The target is the importin N-terminal domain-containing protein from Emiliania huxleyi.

Target sequence: LEQFKKSPSAATSVLTLLTADGQPPHLKQAAAVFFKNMCKRHWDAEASEVTIGEDVKQQVRDNLLSLFLVVPESIQAQLSEAISIIASHDFPERWQALLPALVQQ

Starting nanobody, numbered sequentially along the chain: QVQLQESGGGLVQAGGSLRLSCAASGSTSGIIITGWYRQAPGKLRELVAAIGSGGNTEYADSVKGRFTISRDNAKNTVYLQMNSLKAEDTAVYYCNALSALGGRLETYWGQGTQVTVSS

Folding the sequences together gives this model.
Amino acid sequence: LEQFKKSPSAATSVLTLLTADGQPPHLKQAAAVFFKNMCKRHWDAEASEVTIGEDVKQQVRDNLLSLFLVVPESIQAQLSEAISIIASHDFPERWQALLPALVQQ
Amino acid sequence: QVQLQESGGGLVQAGGSLRLSCAASGSTSGIIITGWYRQAPGKLRELVAAIGSGGNTEYADSVKGRFTISRDNAKNTVYLQMNSLKAEDTAVYYCNALSALGGRLETYWGQGTQVTVSS
């Protein structure tokens, strides 16, 4: 767990778990909570000793909204908080697609 | 639920200024982006300006340097200061809020306020 928390790729591994079929619901819930907390603690590189690489951040931004649409409500609660955190740092310059995806429909 | 109330529209001469207000009420803690959109007769609704919860802003090219979006968190109100107004700024201006709260990712619209710029 400690080694996993310090890995730059931990965010993408958690998203992969959330998309996997056949995983127990409580495991997916724990992964969603871990993901949201990782974003809260480490998304801002200036505020954290452990940084999430930009390639990993881009994979998260590219996939988070579509994942949100297909997960259960309890996981949506965690992902909506993660979306809020990421948007507070990255909108608009690093997440230009956010408004078009959600408002222009 | 979030409710948005626009105010401050009206008739103004070209070159003049107006300040629009968008007051938000209800479950406002989840708002991550508030924006101003406008729609002129016969045209599609377009983004004018947006402000994120982190304070960063985005502007349409046609309004850069003339319009300024700002936020007063204590009043849950977002402002659009419109300077050097032109006839082509005539439109209904709408406030929109994007909220990410409690597993909901939803947008909310105000009723709109008319801005008319006369020559």

Nothing here rests on a binding experiment; every structure and every effect is a prediction.

The first step is G102->I, in the nanobody's CDR3, where the glycine only grazes A77 and S80 on a target helix. The mutation is predicted to be very unfavorable for binding, and the starting design remains the parent. The model can no longer place the nanobody reliably, so there are no new contacts to read. A β-branched, hydrophobic side chain may restrict the loop or crowd the helix.

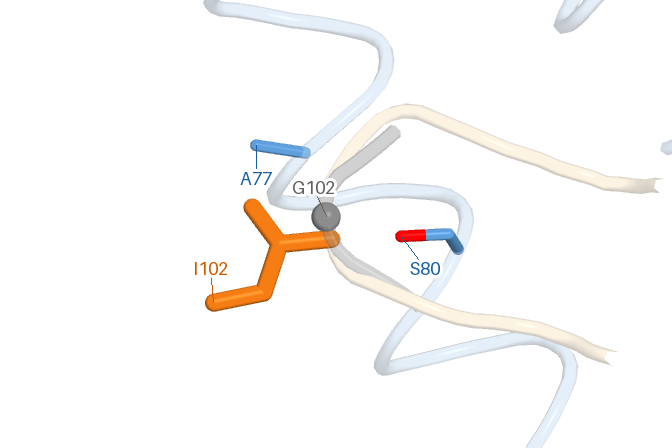
G102->I beside target A77 and S80, with the old side chain in gray, the new one in orange and target residues in blue. In every panel, a dashed line is a polar contact in that particular model; a bond that most other predictions lack is treated as absent in the text.

Next is A100->L, also in CDR3, where the alanine rests against target S80. In this variant the predicted interaction is greatly weakened, and the mutation is dropped. No dependable complex emerges. My reading is that the methyl group already sits close to the helix, with little room for three more carbons.

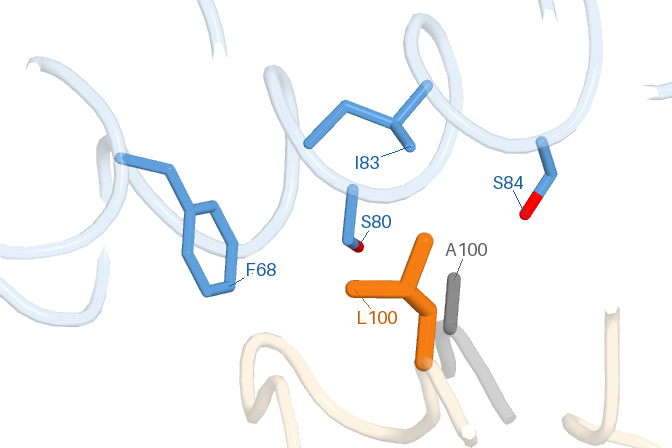
A100->L with target F68, S80, I83 and S84.

I33L's position in CDR1 is the next to change, in the pair I33->L + I51->Y. The binder's I33 lies against the hydrophobic target residues F91, L98 and L99, while I51 in CDR2 just brushes F91. Set against the parent, the variant has far inferior predicted binding and is discarded. Its placement is uncertain. Leucine could fit the patch differently, or tyrosine could disturb CDR2, and this step cannot separate the two.

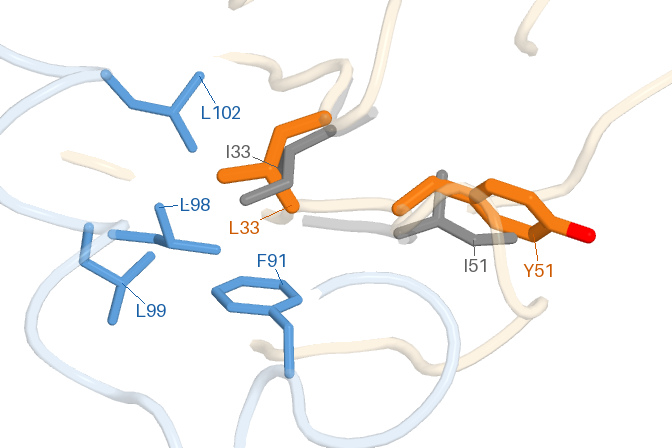
I33->L + I51->Y with target F91, L98, L99 and L102.

L101->S replaces a CDR3 leucine that makes only glancing contact with target S80. Per the model, it probably enhances recognition of the target, and the variant becomes the parent. The serine touches S80 just as lightly, so the contacts do not explain the gain. Possibly a small polar residue suits a loop position where leucine has little to bury itself against.

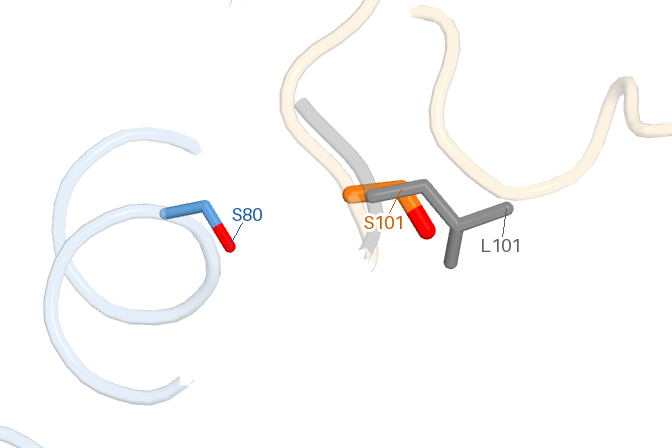
L101->S next to target S80.

The following step is T28->I + G102->E. The binder's T28, in CDR1, has no steady contact with the target, and G102 skims target A77 and S80. The pair is predicted to be favorable for binding, and both are carried forward. I28 still has no steady partner, but the backbone of E102 hydrogen-bonds to target S80. Elsewhere, binder E58 gains a hydrogen bond to target Q96, and binder I33 loses its contact with target L99. Neither mutation can take the credit alone, though position 102 evidently accepts a flexible, polar side chain in a way it did not accept isoleucine.

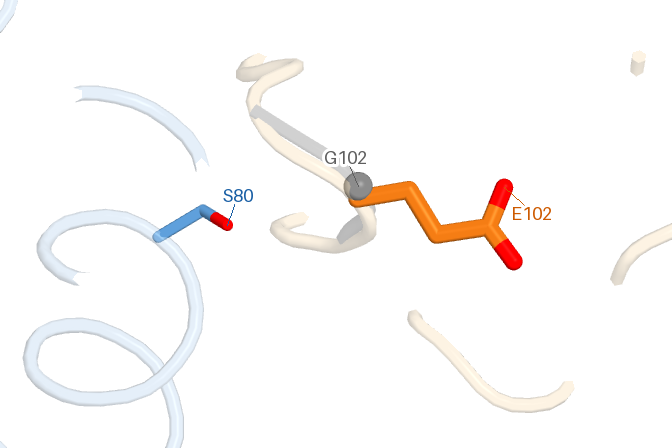
G102->E next to target S80.

S101->Q + G103->T changes two CDR3 residues near target S80: the serine is in slight contact with it, and the glycine hydrogen-bonds to it through the backbone. The modelled interaction is much weaker, so the parent stays. Q101 remains marginal, while T103 lies against target E73 and Q76 and no longer makes the bond to S80. I suspect the loop needs glycine to bring its backbone up to the helix, but the glutamine may share the blame.

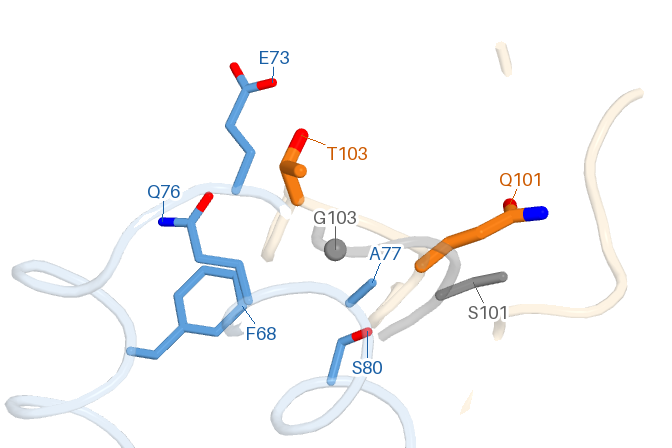
S101->Q + G103->T with target F68, E73, Q76, A77 and S80.

I33->S is tried on its own. In the current parent this CDR1 isoleucine contacts target F91, L98 and L102. Compared with that parent, the variant is predicted to bind far less well, and it is set aside. The model finds no convincing arrangement for the complex. A short hydroxyl-bearing side chain would presumably leave the aromatic ring and the two leucines poorly covered.

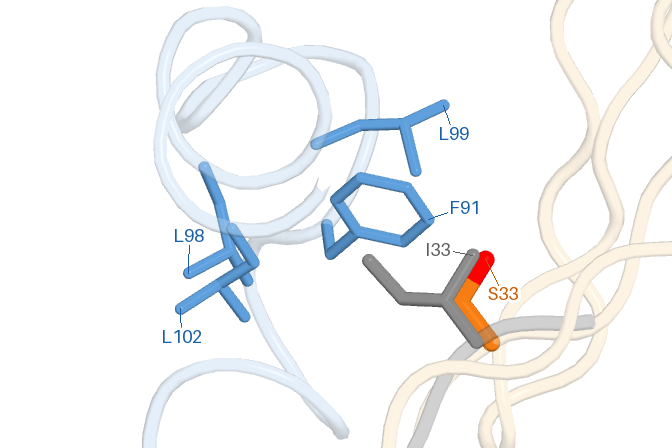
I33->S with target F91, L98, L99 and L102.

A50->D + A97->D introduces two carboxylates. The binder's A50, in CDR2, sits against target F91, and A97, at the base of CDR3, is just within reach of target L102. By the model's account the pair probably impairs recognition severely, and neither is kept. The binding mode becomes ill-defined. Burying a charge beside nonpolar groups costs desolvation energy, and either aspartate could be paying that price.

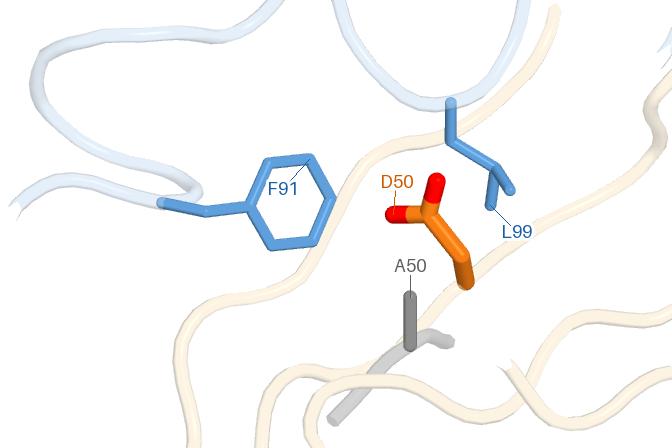
A50->D with target F91 and L99.

Then comes I33->L + N56->V. The isoleucine covers target F91, L98 and L102, and N56 in CDR2 lightly touches target F91 and P92. The combination is computed to be strongly unfavorable and is not retained. Again the nanobody cannot be docked with any certainty. Both variants carrying L33 have now fared badly, which hints that the branching of isoleucine matters, although leucine has not been tested alone.

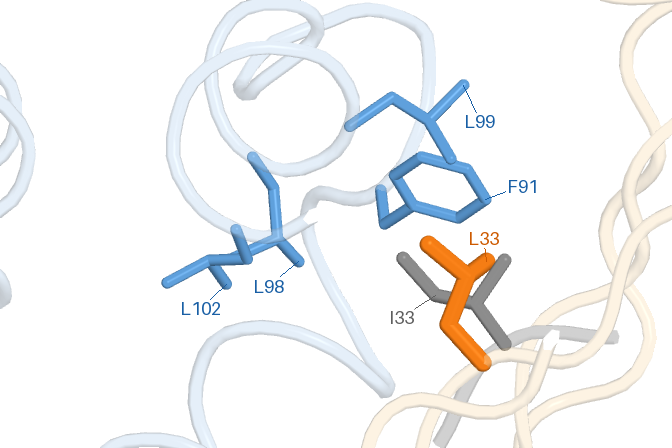
I33->L with target F91, L98, L99 and L102.

I33->A trims the same side chain, with its contacts to target F91, L98 and L102, to a methyl group. The predicted interaction is sharply weakened, and isoleucine stays. There is no trustworthy structure to inspect. Since alanine is nonpolar, the trouble with serine was probably more than its hydroxyl: this position seems to need enough hydrophobic volume to reach the patch.

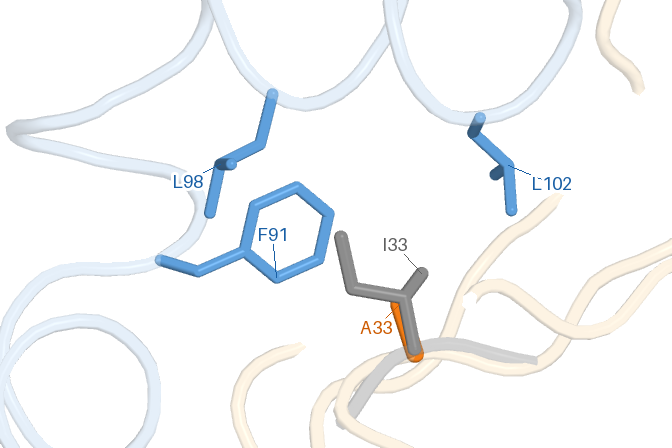
I33->A, with the variant laid onto the parent's pose, beside target F91, L98 and L102.

L98->F alters the binder's own L98, in CDR3, which lies against target L102. Set against the parent, the variant shows superior predicted binding and takes its place. The phenylalanine contacts target L99, L102 and V103, spanning a turn of helix. Binder I33 also regains target L99, while the hydrogen bond from binder E58 to target Q96 disappears. The likely explanation is that the broad ring covers more of this aliphatic face than leucine can.

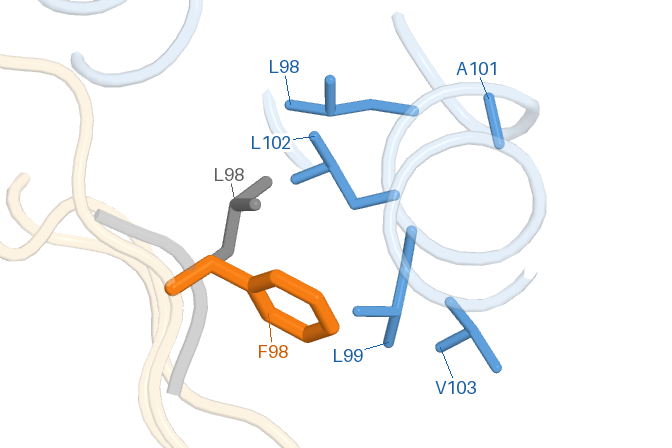
L98->F with target L98, L99, A101, L102 and V103.

G103->E + L105->D puts two acids into CDR3. The glycine supplies a backbone hydrogen bond to target S80, and the leucine nestles against target F68 and I83. According to the model, recognition is probably badly impaired, and the parent is unchanged. No well-defined complex is obtained. Aspartate is a poor partner for phenylalanine and isoleucine, and losing the glycine may distort the loop; either could be enough.

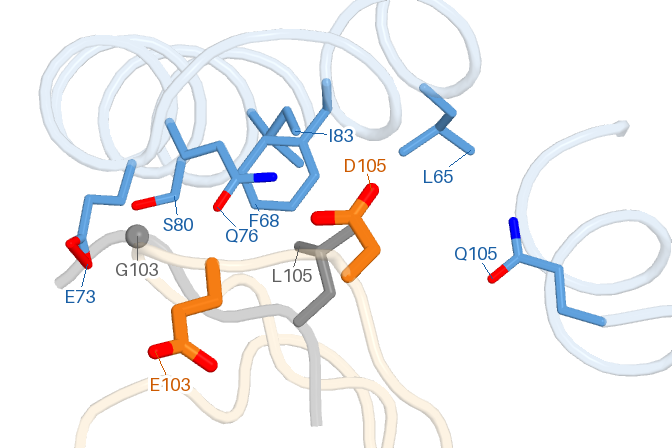
G103->E + L105->D with target L65, F68, E73, Q76, S80, I83 and Q105.

E102->G restores the original CDR3 residue where the glutamate's backbone bonds to target S80. This is predicted to be about neutral for binding, and the parent keeps E102. Glycine makes the same hydrogen bond, so the carboxylate seems to add little in this background. That raises the possibility that T28->I contributed to the earlier gain, though it is never tested alone and its contacts offer no explanation.

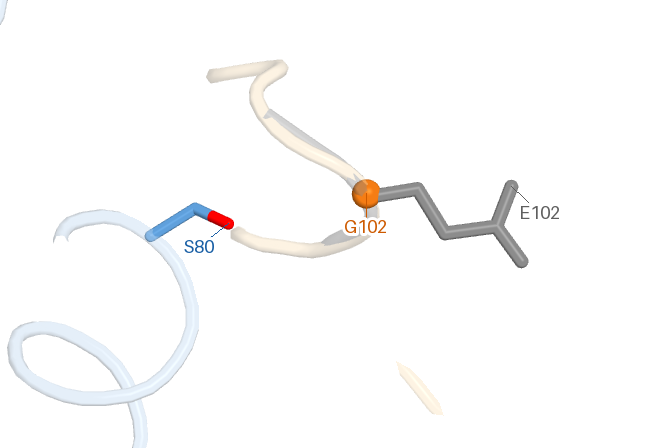
E102->G next to target S80.

T107->Y enlarges a residue late in CDR3 that now only skirts target L102 and Q105. The computed interaction is weakened, and the threonine is retained. The tyrosine merely brushes target Q105, while binder N56 picks up a hydrogen bond and close contact with target E93. These changes do not readily explain the loss, but the ring appears to find no surface to lie on here.

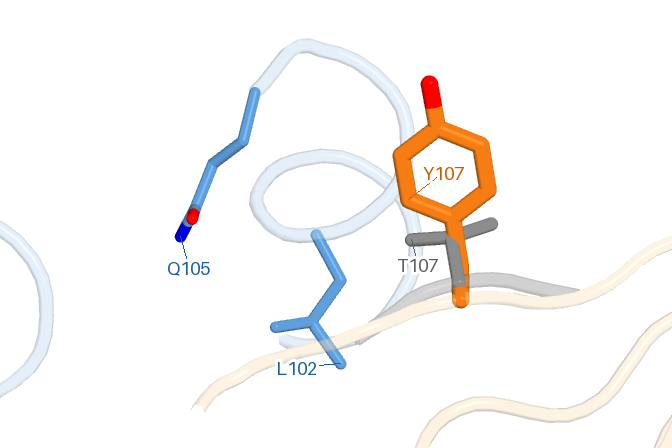
T107->Y with target L102 and Q105.

A100->D returns to the CDR3 alanine, which in this parent sits against target I83. Next to the parent, the variant's predicted binding is far inferior, and it is abandoned. The model cannot settle on a placement. With both leucine and aspartate faring so poorly, limited space is the simplest inference, and a charge near I83 and the target's acidic E81 could make matters worse.

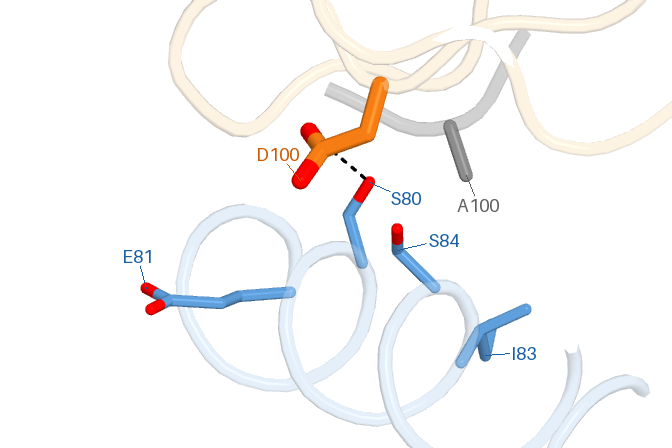
A100->D with target S80, E81, I83 and S84.

E58->G + E102->G removes two binder glutamates: E58 in CDR2 leans on target P92, and E102 bonds through its backbone to target S80. Per the model, the pair probably impairs recognition, and both glutamates stay. The nanobody adopts a different pose, with G58 faintly touching target L69 and V70 and G102 lacking any steady contact. Because E102->G alone was about neutral in this parent, the loss of E58 is the likelier cause; its contact with the proline may help fix the orientation.

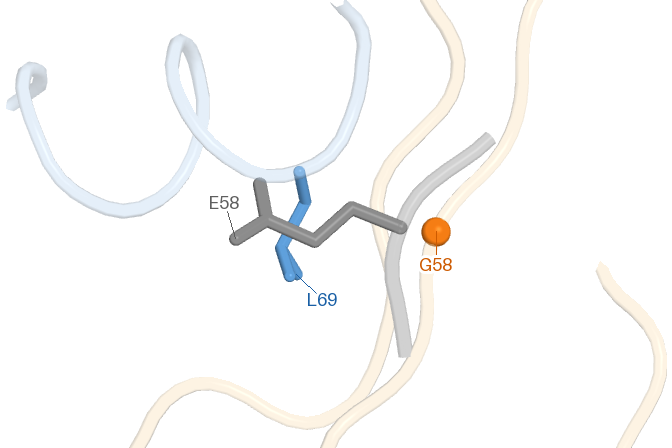
E58->G, with the parent laid onto the new pose, beside target L69.

S101->N + T107->H changes two lightly engaged CDR3 residues, the serine near target S80 and the threonine near target L102 and Q105. The pair is predicted to be highly unfavorable, and neither is adopted. N101 still hardly reaches S80. H107 hydrogen-bonds to the backbone of target L102 and contacts L102 and V103, but binder I32 loses target A87, binder A100 loses target I83, and the bond from binder E102 to target S80 is gone. One or both mutations may shift the nanobody, buying local contacts at the expense of those along the other helix.

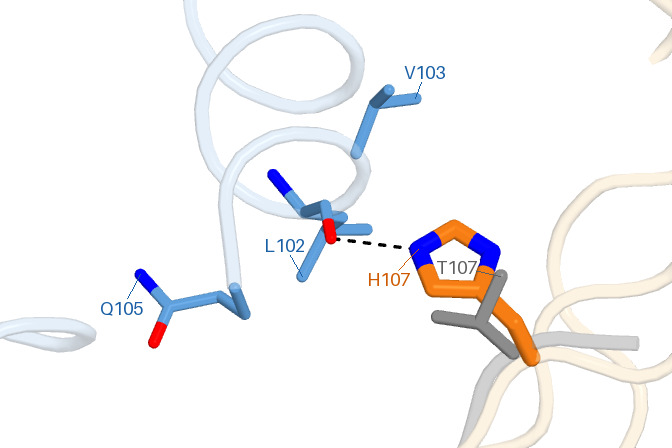
T107->H with target L102, V103 and Q105.

The best design overall carries T28->I + L98->F + L101->S + G102->E. It is predicted to bind far better than the starting nanobody, and its interface is modelled with confidence.

Final sequence: QVQLQESGGGLVQAGGSLRLSCAASGSISGIIITGWYRQAPGKLRELVAAIGSGGNTEYADSVKGRFTISRDNAKNTVYLQMNSLKAEDTAVYYCNAFSASEGRLETYWGQGTQVTVSS

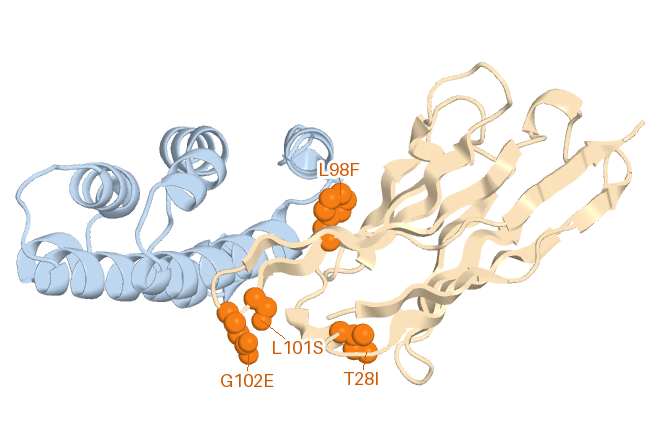
The final complex, with the target in pale blue, the binder in pale orange and the side chains that differ from the start as orange spheres.

For this target, the predictions favor hydrophobic coverage of its F91, L98, L99, L102 and V103. On the binder, that means isoleucine at 33 and phenylalanine at 98, with L47 against target L99 and A50 against target F91. At the edge, binder E58 rests on target P92 and appears worth keeping.

Along the target helix bearing S80, they favor a close-fitting CDR3: alanine at 100 against target I83, a small polar serine at 101, and backbone hydrogen bonds to target S80 from binder positions 102 and 103. Glutamate or glycine serves at 102, while 103 is safest as glycine. Binder L105 covers target F68 and I83, and binder I32 covers target S84 and A87.

The predictions argue against shrinking the binder's I33, enlarging A100, putting isoleucine at 102 or adding a bulky ring at 107. Acids at binder positions 50, 97, 103 and 105 also look risky, though they were tried only in pairs. New contacts at the rim seem worth having only if those at the core survive.